Our target is a MazG-like nucleotide pyrophosphohydrolase from an unclassified Weaselvirus, or possibly one domain of it. The site is a largely helical surface with a loop alongside, and the binder is a nanobody.

The target sequence is: MGIDIGQAHWAYGSFHRFRTRLAEAEGIDLNQMEGFQRPIGECARNSWTNDAGEDITILRPFLDHSDCDGELSWQECEQVVDRLAEILNEWAKASESEFDHDVYEGRVLVTEMRACINHKEALEFW

The starting nanobody is: QVQLVESGGGLVQAGGSLRLSCAASGSVSSDDEMGWYRQAPGKQRELVAAIRGDGKTGYADSVKGRFTLSRDNAKNTVYLQMNSLKPEDTAVYYCNVFEDIIYWGQGTQVTVSS

Predicted structure:
């Protein structure tokens, strides 16, 4: 049971935590963003675009995406892959634990994205 | 490009030992992280052990205390010493090198009979 993105796999619930952690690296509280469910009575959700109509993060196609279906185009993979890899490298440097599962599974994801870019193929979510 | 050549797999009785080797060649650096994954039939691939460019090692909980990963930087070769082997360790073991992507070896079969 879990989320598959190419050969990358997260256990159920862990994928949301992974993307929340990525969003934090971009200064974003993912659970406050439009498109995410919130407890009853919560205030208005934050927008993915700034006042100039620009996305607030280059990672938006990955962060603002269904977790279990759909796809990223190879162009969207090209948009996000370098920043994703950069964040994973920073986590790897900062880690004092023997394994940081997000780093290792994220590297599989980066590998899948670069393959999709090279072959002009979409990356599917399962 | 990176080429990986694994060796040392085989059939062994439970409680026995094996030593896997993986030699990396091509555009590799001693700073590249190397490691081992394994996959049993019908199961997800799992990370077994990894060694970072700075020499720090990590192990899956299921193998801690039984497996030891080491590296010869001059040869860009890693060794996985597997002691106290169990039938649950039966899998194809894949060496890997991480650079901008993960490069995988072809795999070497380890079979542990009870």
């Amino acid at each position: 049971m879990g989320i598959d993105i190419g050969q990358a796999h997260w256990a159920y619930g862990s994928f949301h935590r992974f993307r929340t952690r990525l969003a934090e690296a971009e200064g974003i509280d993912l659970n406050q963003m439009e498109g995410f469910q919130r407890p009853i009575g919560e205030c208005a959700r934050n927008s993915w675009t700034n006042d100039a109509g620009e996305d607030i993060t280059i990672l938006r196609p990955f962060l603002d995406h269904s977790d279990c279906d759909g796809e990223l185009s190879w162009q969207e993979c090209e948009q996000v892959v370098d920043r994703l890899a950069e964040i994973l490298n920073e986590w790897a440097k900062a880690s004092e634990s023997e394994f940081d599962h997000d780093v290792y599974e994220g590297r599989v994801l980066v590998t899948e994205m670069r393959a999709c870019i090279n072959h002009k193929e979409a990356l599917e979510f399962w | 490009q990176v080429q990986l050549v694994e060796s040392g797999g085989g059939l062994v009785q439970a409680g026995g030992s094996l030593r896997l080797s993986c030699a990396a060649s091509g555009s590799v650096s001693s700073d590249d992280e190397m490691g081992w994954y394994r996959q049993a039939p019908g199961k997800q691939r799992e990370l077994v052990a990894a060694i970072r460019g700075d020499g720090k090692t990590g192990y899956a909980d299921s193998v801690k205390g039984r497996f030891t990963l080491s590296r010869d930087n001059a040869k860009n070769t890693v060794y996985l010493q597997m002691n106290s082997l169990k039938p649950e360790d039966t899998a194809v073991y894949y060496c890997n090198v991480f650079e901008d992507i993960i490069y995988w070896g072809q795999g070497t079969q380890v079979t542990v009979s009870s």

Numbering runs sequentially along each chain, without an antibody scheme. All the structures and binding outcomes here are computed, and none has been measured.

At the outset, the binder's Glu33, Leu47 and Ala50 gather around target Tyr104, while its CDR3 lies along the helix bearing target Arg107, Val108, Thr111 and Arg114. Its CDR2 faces the target's loop from Glu96 to Phe99. We compare each variant with the template, meaning the best design so far.

Due to Gly58Asp + Ile102Glu, the predicted interaction is severely undermined, and no reliable pose emerges. In the template, binder Gly58 grazes target Glu98 and Phe99, and binder Ile102 rests on target Arg107 and Val108. One new carboxylate may be repelled by the acidic loop, while the other replaces a hydrophobic contact. Either could be responsible.

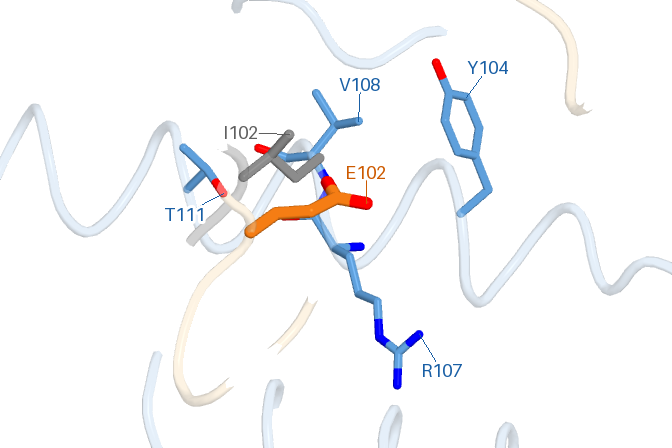
Ile102Glu beside target Arg107, Val108 and Thr111, with the old side chain gray, the new one orange and target residues blue. In every panel, a dashed line is a polar contact in that particular model; only those that persist from model to model count as bonds in the text.

We look next at Ala50Ile + Arg52Thr, and the prediction is greatly reduced binding, with no dependable pose. In CDR2, the small Ala50 sits against target Tyr104, and Arg52 hydrogen-bonds to the backbone of target Ala92. Isoleucine may crowd the ring, and threonine is probably too short to reach that backbone.

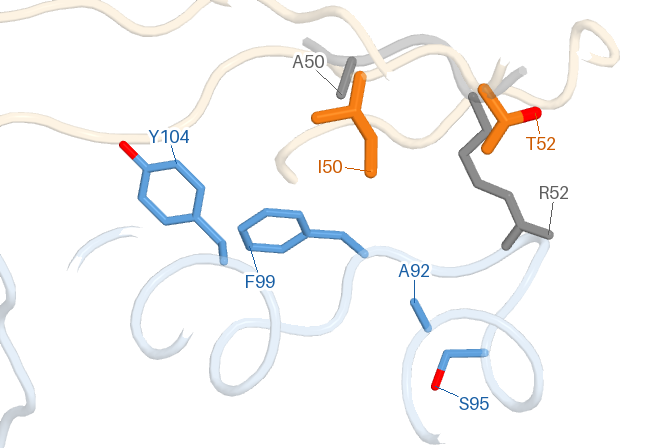
Arg52Thr + Ala50Ile with target Ala92, Phe99 and Tyr104.

With Phe98Tyr + Asp100Leu under evaluation, the nanobody is predicted to bind about as tightly as the template. Both substitutions lie in CDR3. Tyrosine leans on target Arg107 as phenylalanine does, and Leu100 keeps the hydrogen bond to target Arg114. That bond uses the binder's backbone, which may explain why the side chain can change.

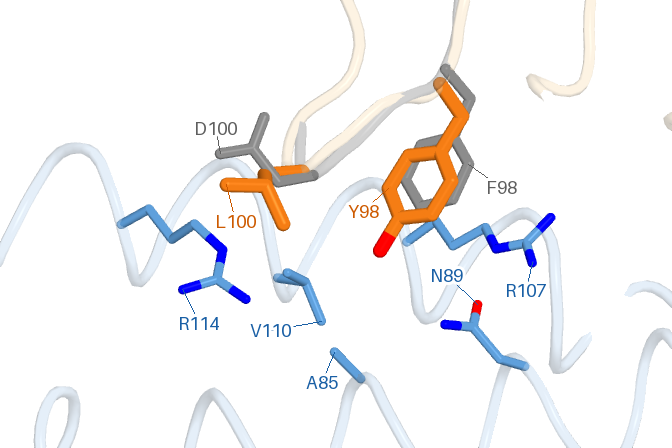
Phe98Tyr + Asp100Leu with target Arg107 and Arg114.

It would seem that Asp100Met + Ile102Asn leaves predicted affinity far lower, and the model cannot place the nanobody with confidence. Methionine could in principle keep the backbone bond to target Arg114. I suspect the polar asparagine, a poor substitute for isoleucine against target Val108, though the pair does not separate them.

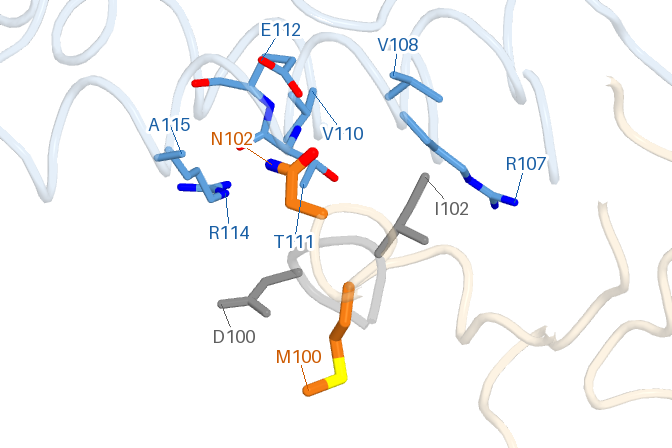
Ile102Asn + Asp100Met laid onto the template's pose, with target Val108, Thr111 and Arg114.

Note that Arg52Lys + Asp100Tyr is expected to weaken the complex. Tyr100 keeps the backbone bond to target Arg114 and adds packing and another hydrogen bond there. Lys52, however, loses the bond to target Ala92 and only brushes Ser95, Glu96 and Glu98. Positive charge alone may not replace arginine's reach and hydrogen-bonding geometry.

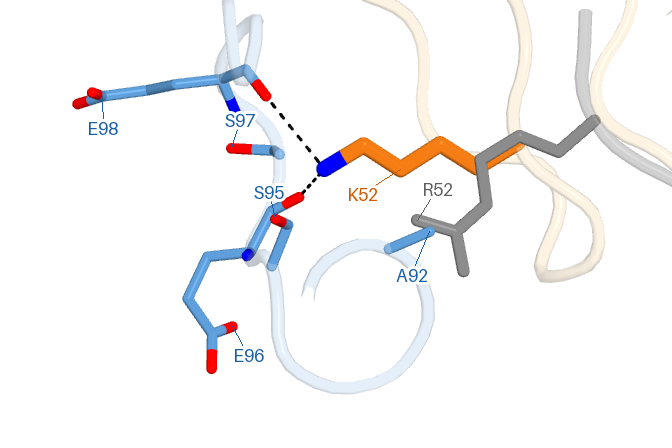
Arg52Lys with target Ala92, Ser95, Glu96 and Glu98.

Owing to Glu33Val + Asp100Asn, the modelled interaction is badly undermined, leaving no trustworthy pose. Glu33, in CDR1, packs against and hydrogen-bonds to target Tyr104, and forms a salt bridge with target Arg107. Valine can make neither polar interaction, so it seems a likelier cause than the mild change at binder position 100.

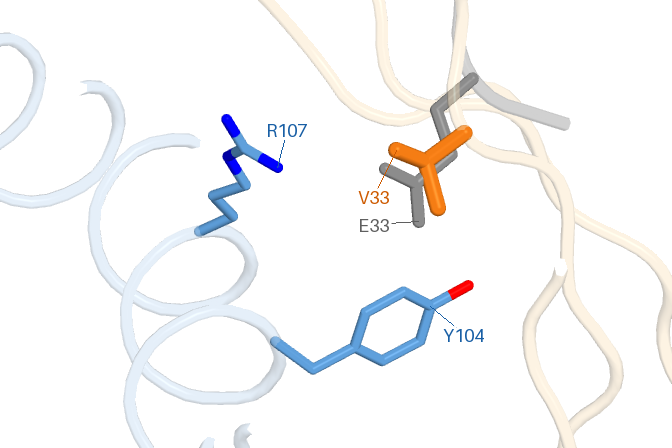
Glu33Val with target Tyr104 and Arg107.

For Tyr59Leu + Phe98His, the predicted call is sharply reduced binding, without a settled pose. Binder Tyr59, in CDR2, only skims target Glu98 and Phe99, while binder Phe98 lies against target Arg107. The smaller, more polar histidine may partner arginine less well, and losing the tyrosine could also unsettle the nanobody itself.

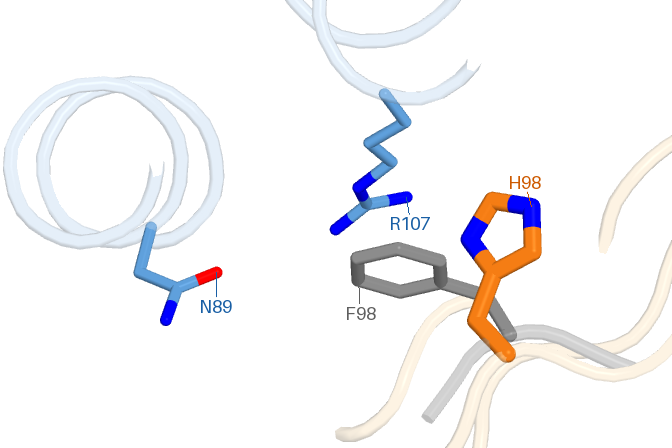
Phe98His laid onto the template's pose, with target Asn89 and Arg107.

Here we evaluate Gly58Ile + Ile102Leu, and get a looser predicted binder than the template. Ile58 now packs against target Ser97, Glu98 and Phe99, where glycine has almost no contact. Leu102 retains the packing on target Arg107 and Val108 and the backbone bond to Thr111. The salt bridge from binder Lys64 to target Glu98 disappears, but the contacts do not settle which substitution is costly.

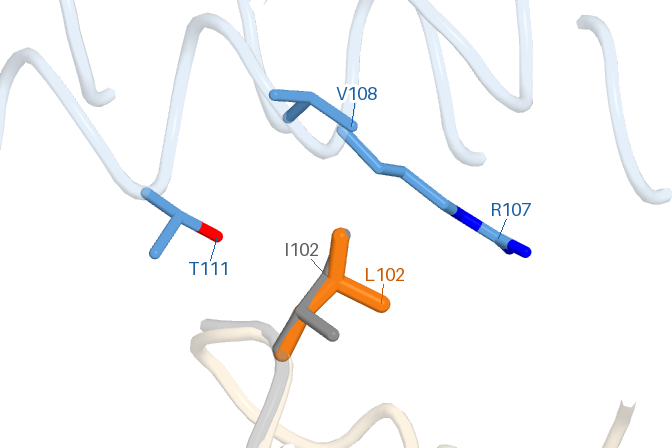
Ile102Leu with target Arg107, Val108 and Thr111.

Gly58Leu + Ile101Thr appears to leave computed affinity much lower, and no convincing pose is found. Ile101, in CDR3, normally lies against target Thr111 and Arg114, and threonine offers them less hydrophobic surface. Leucine may also fit awkwardly beside the target's loop.

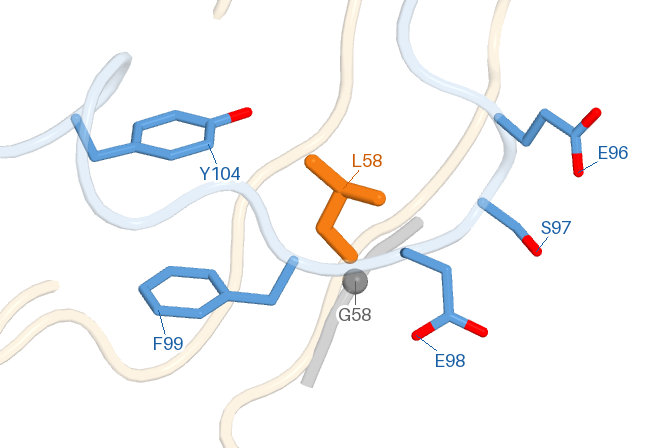
Gly58Leu with target Ser97, Glu98, Phe99 and Tyr104.

We expect Tyr59Ala + Asp100Asn to weaken the complex. Asn100 keeps the backbone bond to target Arg114 and gains a second hydrogen bond, while Ala59 retains only a faint touch on target Phe99. The contacts explain little here, although the tyrosine may help support CDR2.

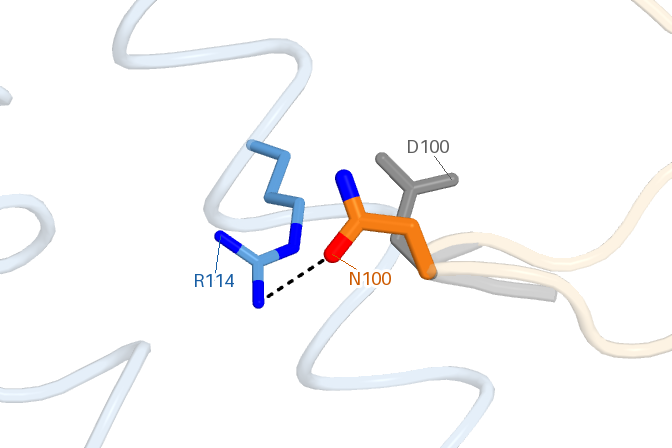
Asp100Asn with target Arg114.

Due to Phe98Tyr + Ile101Tyr, the computed interaction is undermined. Binder Tyr98 still meets target Arg107, and Tyr101 still meets target Thr111 and Arg114, but the bridge from binder Lys64 to target Glu98 is lost. Since Phe98Tyr has appeared in a neutral pair, the bulky ring at 101 is the more plausible cause.

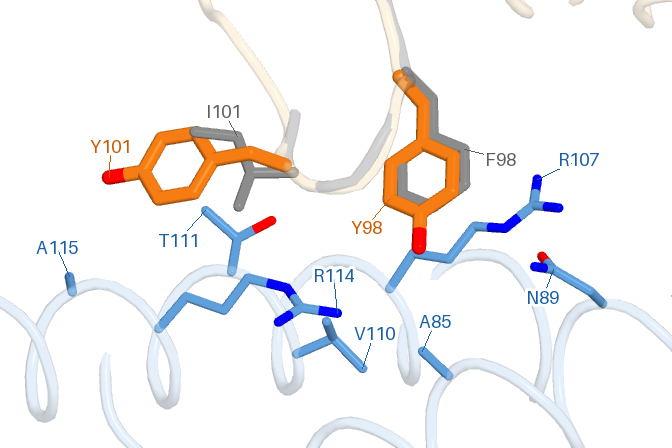
Ile101Tyr + Phe98Tyr with target Arg107, Thr111 and Arg114.

Turning to Phe98Arg + Ile101Met, the prediction is a steep drop in binding, with no credible pose. Arginine puts a positive charge where the binder's ring lies against target Arg107, inviting repulsion. Methionine also trades a compact, branched contact with target Thr111 and Arg114 for a flexible one.

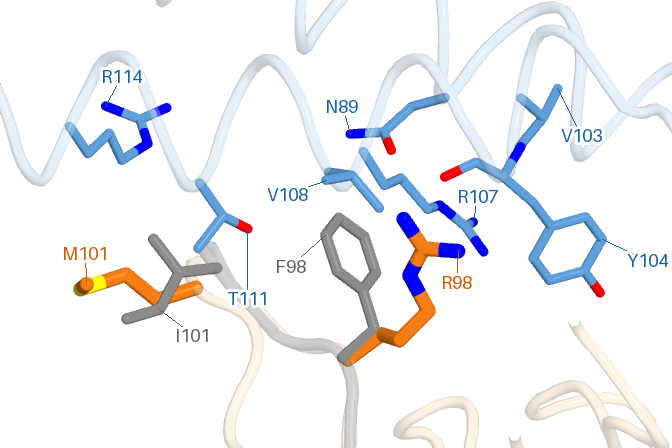
Phe98Arg + Ile101Met laid onto the template's pose, with target Arg107, Thr111 and Arg114.

Evaluating Glu33Trp + Gly58Trp gives a far looser predicted binder, which the model cannot position reliably. The binder loses the carboxylate that engages target Tyr104 and Arg107, and gains the largest side chain where glycine faces the target's loop. Lost polar bonds and crowding could both contribute.

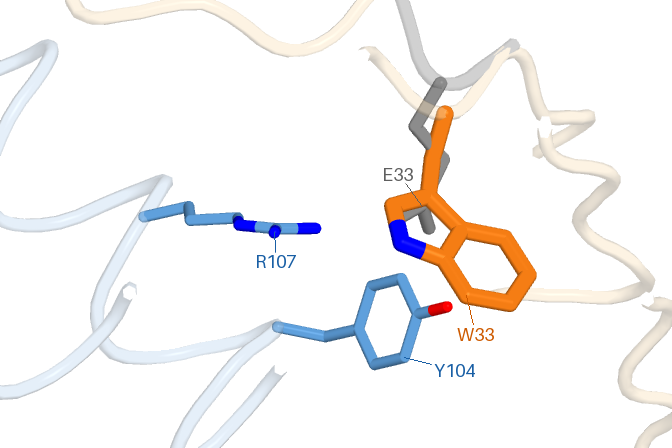
Glu33Trp laid onto the template's pose, with target Tyr104 and Arg107.

It would seem that Ser29Thr + Gly58Ile leaves predicted affinity higher, and this variant becomes the template. Position 29, in CDR1, has no lasting target contact before or after. Ile58 packs against target Ser97, Phe99 and Tyr104, plausibly filling space that glycine leaves empty, though neither substitution is tested alone. The binder's Lys64 bridge to target Glu98 is lost here too, so it seems dispensable, and suspicion for the earlier Ile58 result shifts toward Leu102.

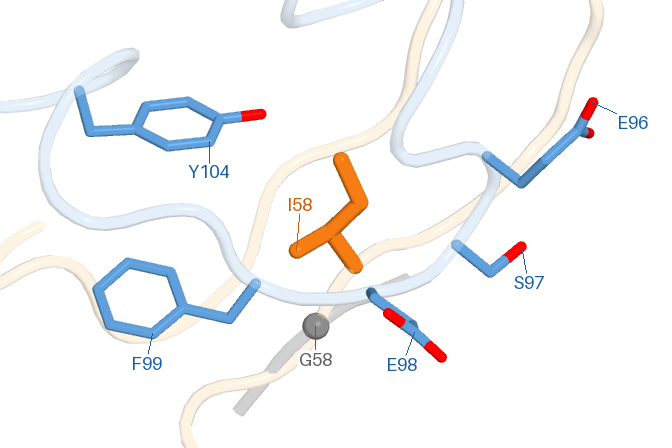
Gly58Ile with target Ser97, Phe99 and Tyr104.

On this template, Ile58Phe + Ile102Leu is expected to weaken the complex greatly. Leu102 keeps the same partners, but Phe58 rests on target Glu98 in place of Ser97, Phe99 and Tyr104. Binder Glu33 and Leu47 lose their hold on target Tyr104. Binder Tyr37 reaches that ring instead, and binder Lys56 bonds to the backbone of target Glu96, but this rearrangement apparently fails to compensate.

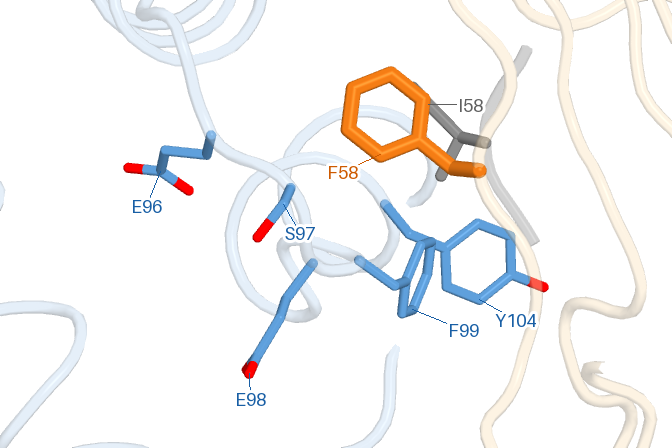
Ile58Phe with target Glu98, Phe99 and Tyr104.

Because of Glu33His + Ile101Glu, the predicted interaction is heavily undermined, and the pose becomes uncertain. Histidine cannot reproduce the salt bridge to target Arg107. Glutamate might pair with target Arg114, but it gives up isoleucine's hydrophobic packing on that residue and Thr111.

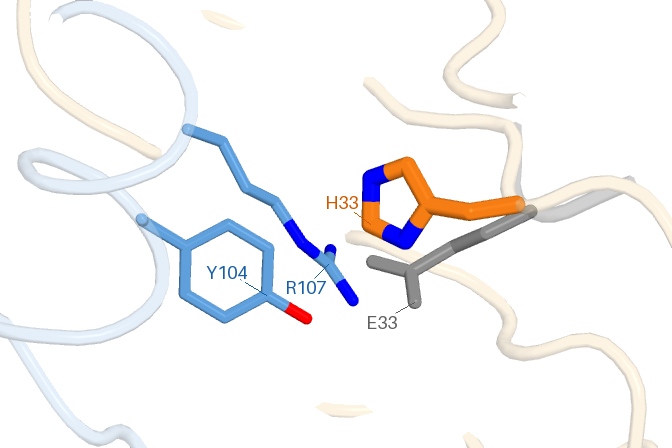
Glu33His laid onto the template's pose, with target Tyr104 and Arg107.

For Thr57Arg + Phe98Tyr, the predicted call is reduced binding. Binder Arg57, in CDR2, hardly touches target Ser97, just like threonine, and Tyr98 stays on target Arg107. Elsewhere, binder Glu33 and Leu47 again let go of target Tyr104, which is met by binder Tyr37 and Trp104 instead. That shift may account for the decline, although the local contacts do not explain it.

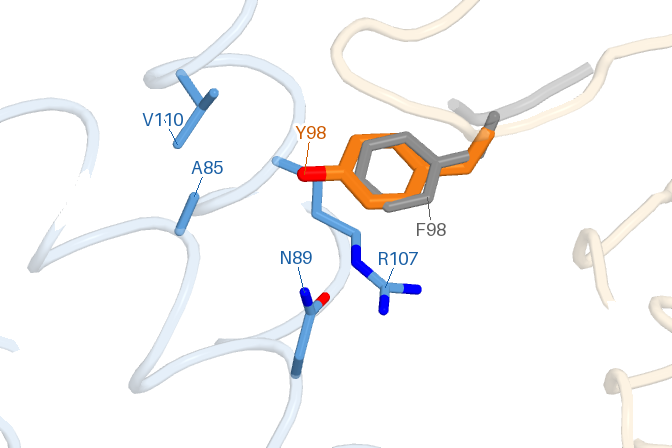
Phe98Tyr with target Asn89, Arg107 and Val110.

When we evaluate Phe98Tyr + Glu99Ile, the result is a tighter predicted binder than the template, and both substitutions are kept. Binder Tyr98 lies against target Arg107 as before, and binder position 99 has no stable target contact as either residue. These contacts do not explain the gain. An effect on the shape or charge of CDR3 is possible.

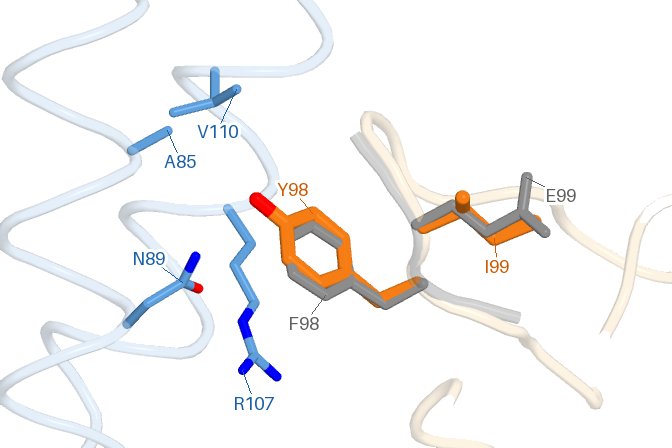
Phe98Tyr + Glu99Ile with target Asn89, Arg107 and Val110.

The best design overall therefore carries Ser29Thr + Gly58Ile + Phe98Tyr + Glu99Ile. Its predicted binding is far better than that of the starting nanobody, with moderate confidence in the interface.

Its sequence is: QVQLVESGGGLVQAGGSLRLSCAASGSVTSDDEMGWYRQAPGKQRELVAAIRGDGKTIYADSVKGRFTLSRDNAKNTVYLQMNSLKPEDTAVYYCNVYIDIIYWGQGTQVTVSS

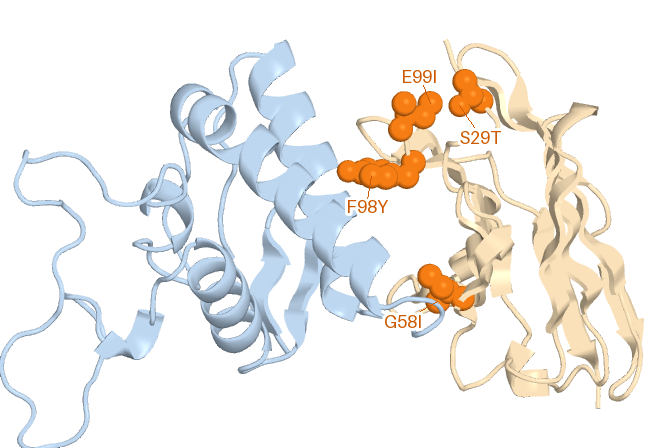
The final complex, with the target pale blue, the binder pale orange and the side chains that differ from the start as orange spheres.

So what does this target want? The predictions favor a binder that surrounds target Tyr104, using a small Ala50, hydrophobic Leu47 and Ile58, and an acidic Glu33 that also pairs with target Arg107. They favor arginine at binder position 52, which in the final model bonds to the backbones of target Ala92 and Glu96, while binder Lys56 forms a salt bridge with Glu96.

Along the helix, they favor phenylalanine or tyrosine at binder position 98, against target Arg107, and isoleucines at 101 and 102, covering target Val108, Thr111 and Arg114. Binder position 100 bonds through its backbone and looks more permissive, though no variant changing it improves on the template.

Because the substitutions all come in pairs, the cautions are inferences. The predictions argue against replacing the binder's Glu33, Arg52 or Tyr59, putting aromatic bulk at 58, adding positive charge at 98, or making 101 and 102 polar. Even leucine at 102 appears only in variants predicted to bind less well.